The target is a bacterial glycosidase.

Target sequence: MDVSPGEKLARFIFYNRQFSVMNRVVKFGAFIPPSNSDQISVYRISTLADGEVWAIGREYVETEKRRIKARADFLAQQVYENDLNVIPDTQPHELHANITPFPANKSERQSIARKLALLSDLVLMPTG

Starting binder sequence: SEEAEREARAHLAEFKRLKKRVVAAMRRHDSAQLDKLKAELKRLGAKIRDPQVKRQWEAAVKAMEDWQEEQAQ

A model of the two together, with the target as the first chain:
């Protein structure tokens, strides 16, 4: 595998229902692929300071209609333990990667997403 | 206080270790181990005094129970 199991990954979160500020947890919806897709986008962040991660989000991930609110930080090991791959995909950014292939079955997708969310750390977007 | 902060960090570390074991058991569909780990989580929960750590613990227990319910269907 090209991404080391010990490497840290970030999943950017745009929707309030996908995390809880009060409980400081990531909800499994953050790890569900879009309809018609078997993958989710992540960024490799092991070599980055926290501010650099947010800068990637602002420059390459945010759009006018889809603003970053938080992110989930987790290890590539967690992906591999769910029989998924972390595949570098350097468009739009050299540290971009995809987690793939999520199974087509909804219940199986949710089961994987719950495991990833359970082990992830919520990091809130800095205000200001 | 410094003692309360050290205690909260220790409970959080133990909680994170238990979460890893929970996810490993989920991946293996090991129901007996999940029952044991739920009991361990509940014993830890009884010791948690920091409100933020307690809320994280509560969310994890609920997520575990939701996962188990989904597998039973």
């Amino acid at each position: 595998m090209d991404v080391s199991p010990g490497e840290k990954l970030a999943r950017f979160i745009f929707y309030n229902r996908q995390f809880s500020v009060m409980n400081r947890v990531v909800k499994f919806g953050a790890f569900i692929p879009p309809s018609n897709s078997d993958q989710i986008s992540v960024y490799r962040i092991s070599t980055l300071a926290d501010g650099e991660v947010w800068a990637i989000g602002r420059e390459y991930v945010e759009t006018e209609k889809r603003r970053i609110k938080a992110r989930a930080d987790f290890l590539a090991q967690q992906v591999y333990e769910n029989d998924l791959n972390v595949i570098p995909d350097t468009q739009p950014h050299e540290l971009h990667a995809n987690i793939t292939p999520f199974p087509a079955n909804k219940s199986e997708r949710q089961s994987i997403a719950r495991k990833l969310a359970l082990l992830s750390d919520l990091v809130l977007m800095p205000t200001g | 206080s410094e003692e309360a902060e050290r205690e909260a960090r220790a409970h959080l570390a133990e909680f994170k270790r238990l979460k890893k074991r929970v996810v490993a058991a989920m991946r293996r569909h090991d129901s007996a181990q999940l029952d044991k780990l739920k009991a361990e989580l509940k014993r830890l929960g009884a010791k948690i005094r920091d409100p933020q750590v307690k809320r994280q613990w509560e969310a994890a227990v609920k997520a575990m129970e939701d996962w188990q319910e989904e597998q039973a269907q």

All structures and binding changes described here were predicted by computation, not measured in an experiment.

## Variant 1: R27→A

R27, on helix 1 of the binder, lay against the target's E81 and hydrogen-bonded to its backbone. By the model's reckoning, the R27→A variant was a weaker binder than the starting sequence, which remained the working design.

The variant could not be placed reliably on the target, so there were no new contacts to inspect. Alanine has neither arginine's reach nor its side-chain hydrogen bond donors, and losing the link to E81 was the likely cost.

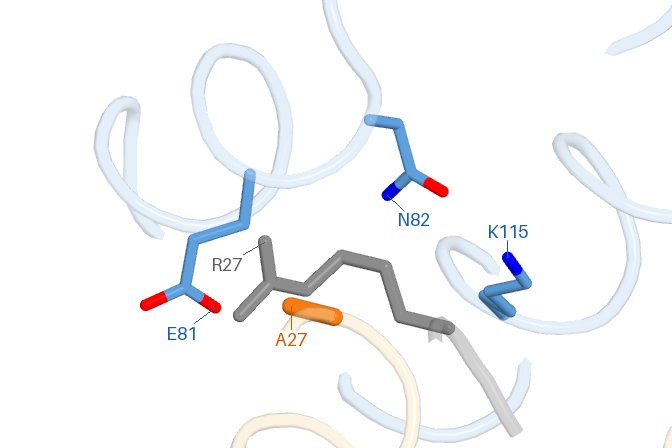
R27→A near target residues E81, N82 and K115, with the old side chain in gray, the new one in orange and the target's residues in blue. Dashes in these pictures mark polar contacts in a single prediction; the text follows the consensus of the predictions, so the two can differ.

## Variant 2: M26→E

The binder's M26, also on helix 1, rested against the target's K115 and L118. With M26→E, the result was likely a poorer binder than the working design, and the edit was dropped.

No trustworthy arrangement of the complex emerged. Glutamate beside a lysine can look attractive, but much of a lysine side chain is hydrocarbon, and leucine's is entirely so. Methionine probably suited that greasy surface better than a carboxylate, which is costly to pull out of water.

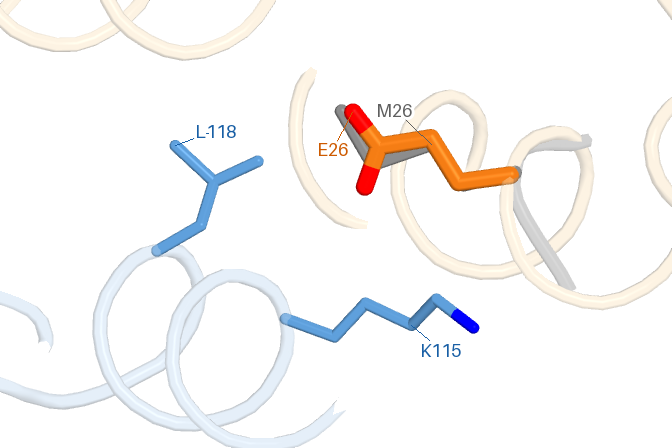
M26→E, with the variant overlaid on the earlier design's pose, beside target residues K115 and L118.

## Variant 3: Q52→V

Q52, on the binder's helix 3, leaned on R24 in a target loop. The predicted effect of Q52→V on affinity was detrimental, so glutamine stayed.

The model was unsure where this variant sat, which makes any explanation tentative. Valine is shorter than glutamine and may not have reached R24. It also branches right next to the backbone, a shape that helices tend to disfavor.

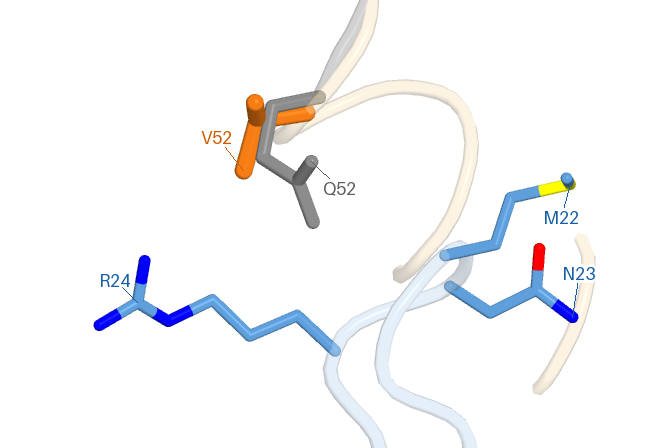
Q52→V, superimposed on the earlier design's pose, with target residues M22, N23 and R24.

## Variant 4: K20→L

K20, on helix 1 of the binder, only grazed the target's L119. When K20→L was made, the computed outcome for binding was a large improvement, and this variant became the working design.

L20 settled against L119, and over on helix 3 the binder's Q52 picked up a hydrogen bond to the backbone of the target's N23. The simplest reading is that leucine gave a hydrophobic target residue a matching partner where there had been a flexible, charged one. Marginal contacts like this deserve a look, since the backbone is already within reach of the target.

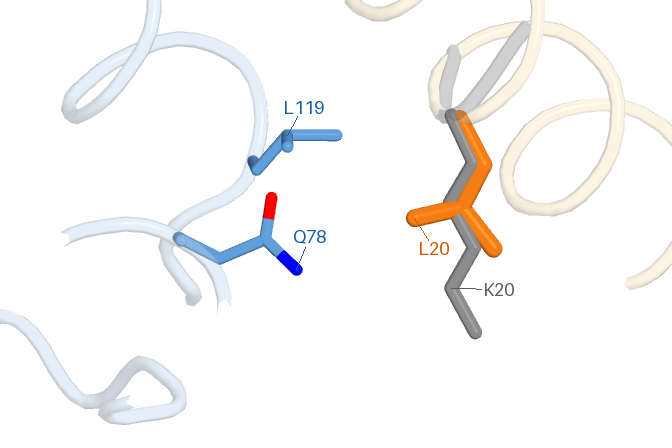
K20→L with target residues Q78 and L119.

## Variant 5: Q33→R

Q33 sat on the binder's helix 2 and had no lasting contact with the target. The model judged the Q33→R variant a weaker binder than the working design, and it was set aside.

The arginine found no regular partner on the target either, so the contacts do not explain the decline.

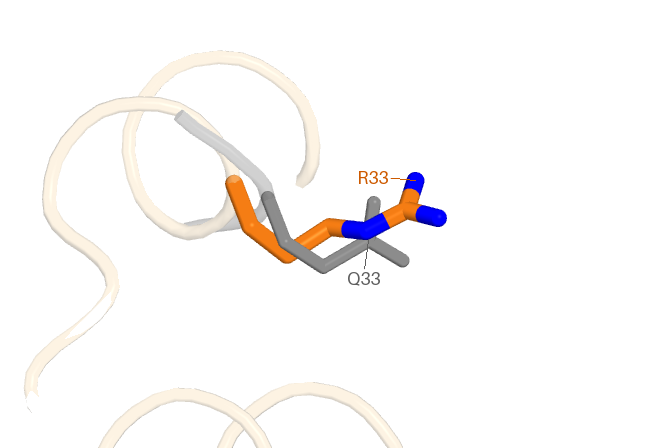
Q33→R, with no target residue near enough to be drawn.

## Variant 6: V22→F

The binder's V22, on helix 1, made only glancing contact with the target's L118. Putting V22→F into the binder gave what was likely a better binder than the working design, and the edit was carried forward alongside K20→L.

F22 itself had no persistent contact with the target. The new contacts appeared on the binder's helix 3, where A59 met the target's N23 and M64 met its L118. The benefit may therefore have been indirect, with the larger ring adjusting how the binder's helices fitted together and presented themselves.

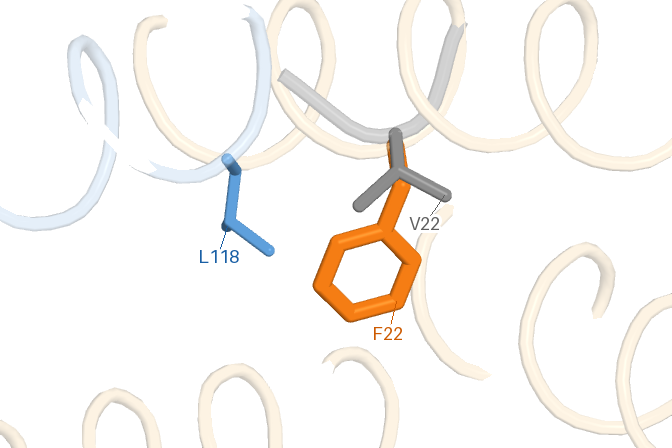
V22→F with target residue L118.

## Variant 7: Q56→M

Q56, on helix 3 of the binder, lay alongside the target's R24. The modelled effect of Q56→M on affinity was unfavorable, and the working design kept its glutamine.

Methionine lay against R24 as well, so the contacts offer no clear cause. Possibly a polar amide is a better neighbor than a nonpolar side chain for a charged loop residue.

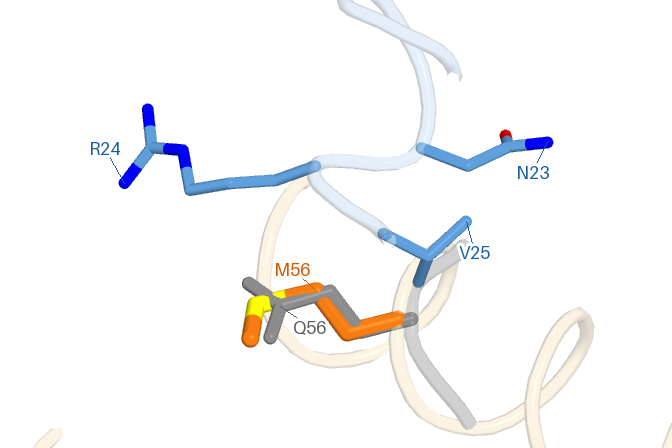
Q56→M with target residues N23, R24 and V25.

## Variant 8: A60→E

A60, on the binder's helix 3, just brushed the target's L118. After the edit A60→E, the predicted outcome for binding was a steep decline, and alanine was retained.

The model gave no dependable binding geometry. A plausible inference is that there was little room here, and that glutamate pushed both bulk and charge toward the hydrophobic L118. A light contact does not always mean there is space to fill.

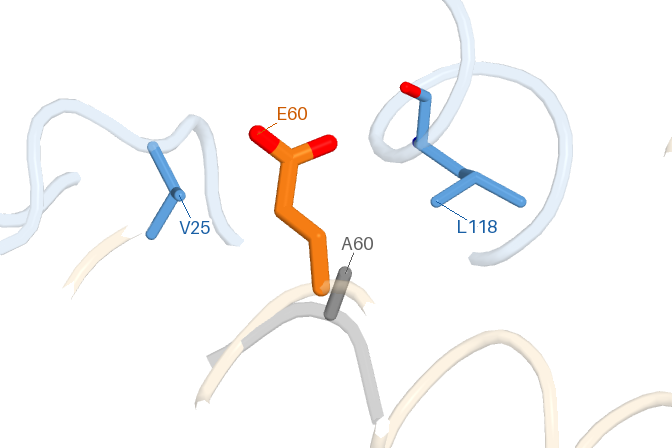
A60→E with target residues V25 and L118.

## Variant 9: A63→E

A turn further along helix 3, the binder's A63 was in faint contact with the target's R114 and L118. As the model saw it, the A63→E variant was a much weaker binder than the working design, and it was discarded.

E63 did lie against R114 and form a salt bridge with it, but helix 1 suffered. The binder's V23 lost the target's L118, its M26 lost both K115 and L118, and its R27 ended up near the like charge of K115. Accommodating the glutamate probably shifted the binder, trading valuable hydrophobic packing for an ion pair.

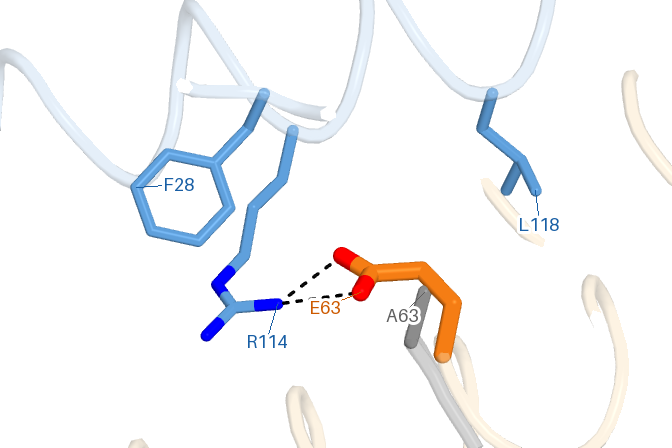
A63→E with target residues F28, R114 and L118.

## Variant 10: A63→S

The binder's A63, still only skimming the target's R114 and L118, was next replaced by serine. A63→S likely made for a better binder than the working design, and it joined K20→L + V22→F.

S63 hydrogen-bonded to R114, with none of the losses on helix 1 seen with glutamate. Serine is scarcely larger than alanine, so it presumably offered the arginine a polar partner while still fitting the available space.

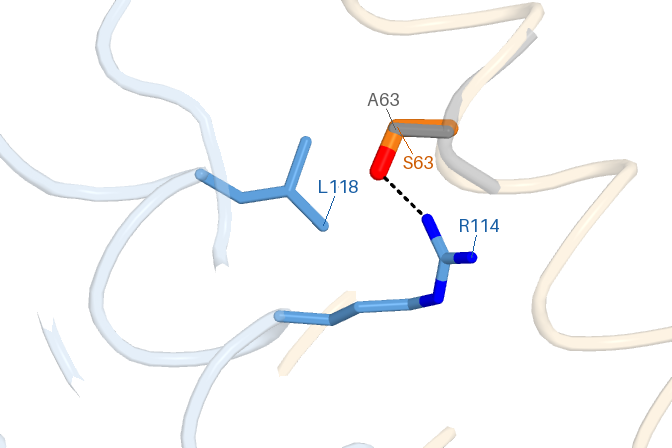
A63→S with target residues R114 and L118.

## Variant 11: W67→H

W67, on the binder's helix 3, hydrogen-bonded to the target's S111 and lay across S111 and R114. The expected effect of W67→H on affinity was strongly detrimental, so tryptophan stayed.

H67 kept contact with R114 but lost both the packing and the hydrogen bond at S111. Histidine is also aromatic and can donate a hydrogen bond, but its smaller ring apparently could not span this turn of the target helix.

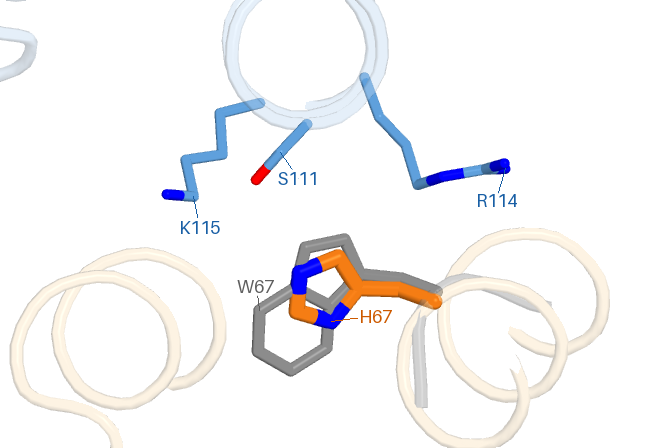
W67→H with target residues S111, R114 and K115.

## Variant 12: K19→E

The binder's K19, on helix 1, ran along the target's L118 and hydrogen-bonded to its backbone. With K19→E in place, computed binding fell sharply relative to the working design, and the edit was not kept.

The variant's position on the target was uncertain. Lysine can donate a hydrogen bond to a backbone carbonyl, whereas a charged glutamate cannot and would tend to repel that oxygen. That mismatch is a reasonable guess at the cause.

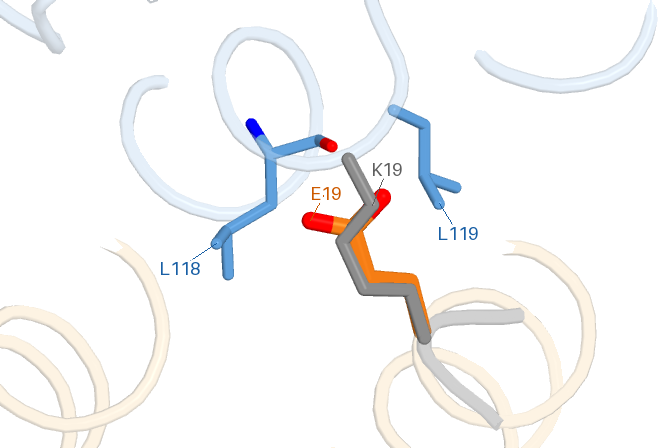
K19→E, overlaid on the earlier design's pose, with target residues L118 and L119.

## Variant 13: M26→Y

In the working design, M26 still nestled against the target's K115 and L118. The model rated the M26→Y variant a far weaker binder, and methionine was retained.

No convincing bound arrangement was found. Tyrosine's rigid ring may have been too bulky for a spot that a flexible methionine could mold itself to. Together with M26→E, this suggests that the position depends on shape as well as nonpolar character.

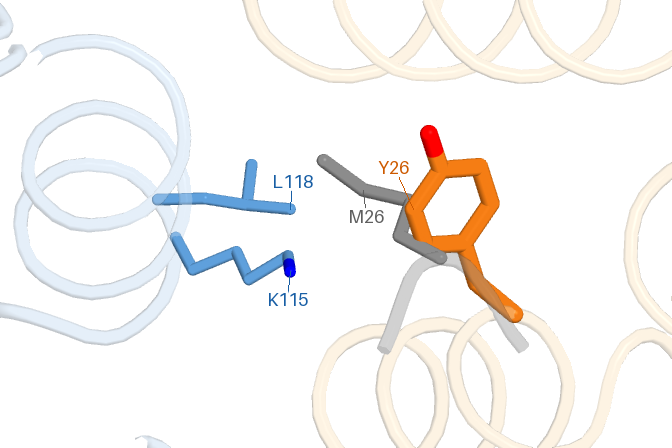
M26→Y with target residues K115 and L118.

## Variant 14: R27→K

By this stage the binder's R27 hydrogen-bonded to the target's Q78, formed a salt bridge with E81, and lay against E81 and K115. With R27→K, the binder was likely poorer than the working design, which went unchanged.

K27 preserved the salt bridge and the packing but not the bond to Q78. The binder's Q52 gained a hydrogen bond to the backbone of the target's N23, evidently without making up the difference. Positive charge alone seems insufficient here, perhaps because arginine's broad guanidinium group can engage Q78 and E81 together.

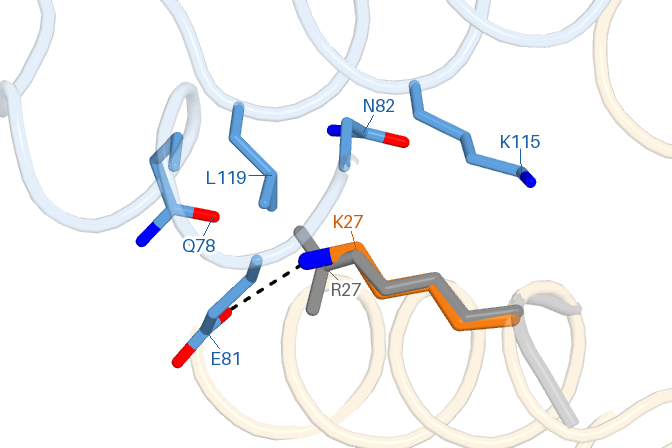
R27→K with target residues Q78, E81, N82, K115 and L119.

## Variant 15: R27→Y

The same binder arginine, with its links to the target's Q78, E81 and K115, was then exchanged for tyrosine. The predicted effect of R27→Y on affinity was severely detrimental, and R27 remained in the working design.

Y27 contacted the target's E81, N82 and K115 and hydrogen-bonded to N82, while the binder's E70 gained a hydrogen bond to the target's Q110. However, the E81 salt bridge and the Q78 hydrogen bond were both gone. Those interactions were probably worth more than their replacements, consistent with the milder decline for lysine, which kept the salt bridge.

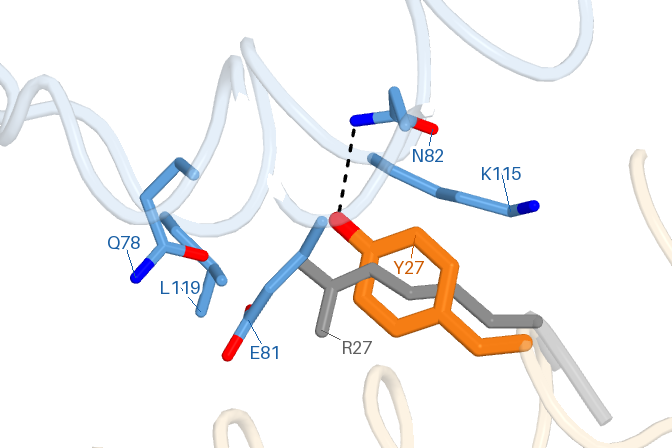
R27→Y with target residues Q78, E81, N82, K115 and L119.

## Variant 16: K62→Q

K62, on the binder's helix 3, had no consistent partner on the target. When K62→Q was made, modelled binding was essentially unchanged, and the working design stayed as it was.

Q62 did not engage the target either. Swapping one polar, helix-friendly residue for another presumably mattered little at a position outside the contact surface.

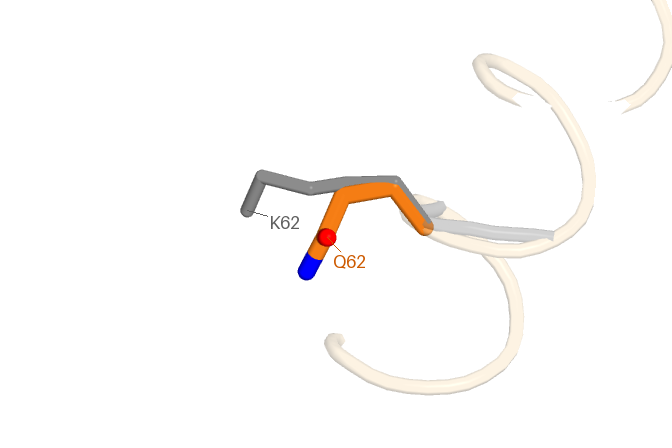
K62→Q, with no target residue close enough to show.

## Variant 17: R55→L

R55, on helix 3 of the binder, rested on the target's loop residues M22 and N23 and hydrogen-bonded to the backbone of M22. By the model's estimate, the R55→L variant was about as good a binder as the working design, and the edit was not adopted.

L55 still touched M22 and N23. The hydrogen bond to M22 disappeared, but the leucine's own backbone formed one with N23. Either that exchange balanced out, or covering the loop mattered more than the arginine's charge.

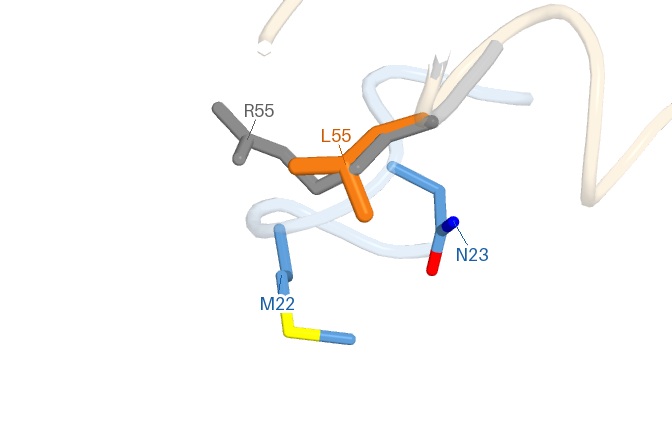
R55→L with target residues M22 and N23.

## The best design and what the predictions favor

The best design overall carried K20→L + V22→F + A63→S. It was predicted to bind far better than the starting sequence, and its interface was modelled with confidence.

Final binder sequence: SEEAEREARAHLAEFKRLKLRFVAAMRRHDSAQLDKLKAELKRLGAKIRDPQVKRQWEAAVKSMEDWQEEQAQ

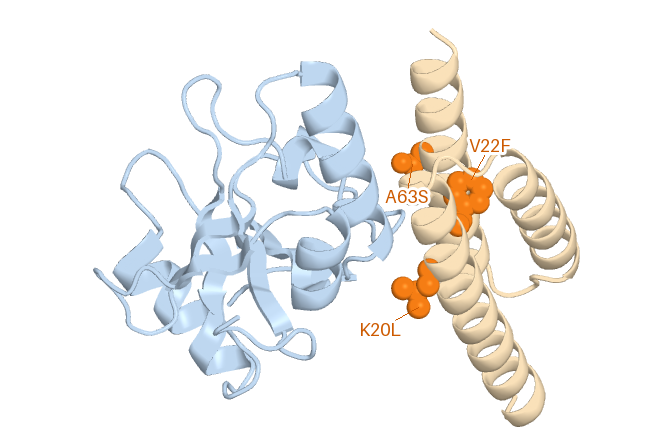
The whole final complex, with the target in pale blue, the binder in pale orange and the side chains that differ from the start as orange spheres.

The predictions favor a binder that covers the target's K115, L118 and L119 with nonpolar side chains of moderate size, here L20, V23 and M26 from helix 1 and M64 from helix 3. Phenylalanine at binder position 22 appears to help indirectly. Around that patch they favor specific polar partners: lysine at 19 for the backbone of the target's L118, and arginine at 27 for its Q78 and E81.

On helix 3, the model prefers a small hydrogen-bonding serine at 63 for the target's R114 and a full-sized tryptophan at 67 across S111 and R114, with the binder's E70 adding a salt bridge to R114. The target loop from M22 to V25 is met by the binder's Q52, R55, Q56 and A59. Both glutamines fared better than the nonpolar replacements tried, while position 55 also accepted leucine.

The predictions argue against glutamate at binder positions 19, 26, 60 and 63, even with positive target residues nearby. They also disfavor a bulky ring at 26, a smaller ring at 67, and giving up the arginine at 27. For this target, a new contact is expected to help most when it leaves the packing around L118 and the surrounding polar anchors intact.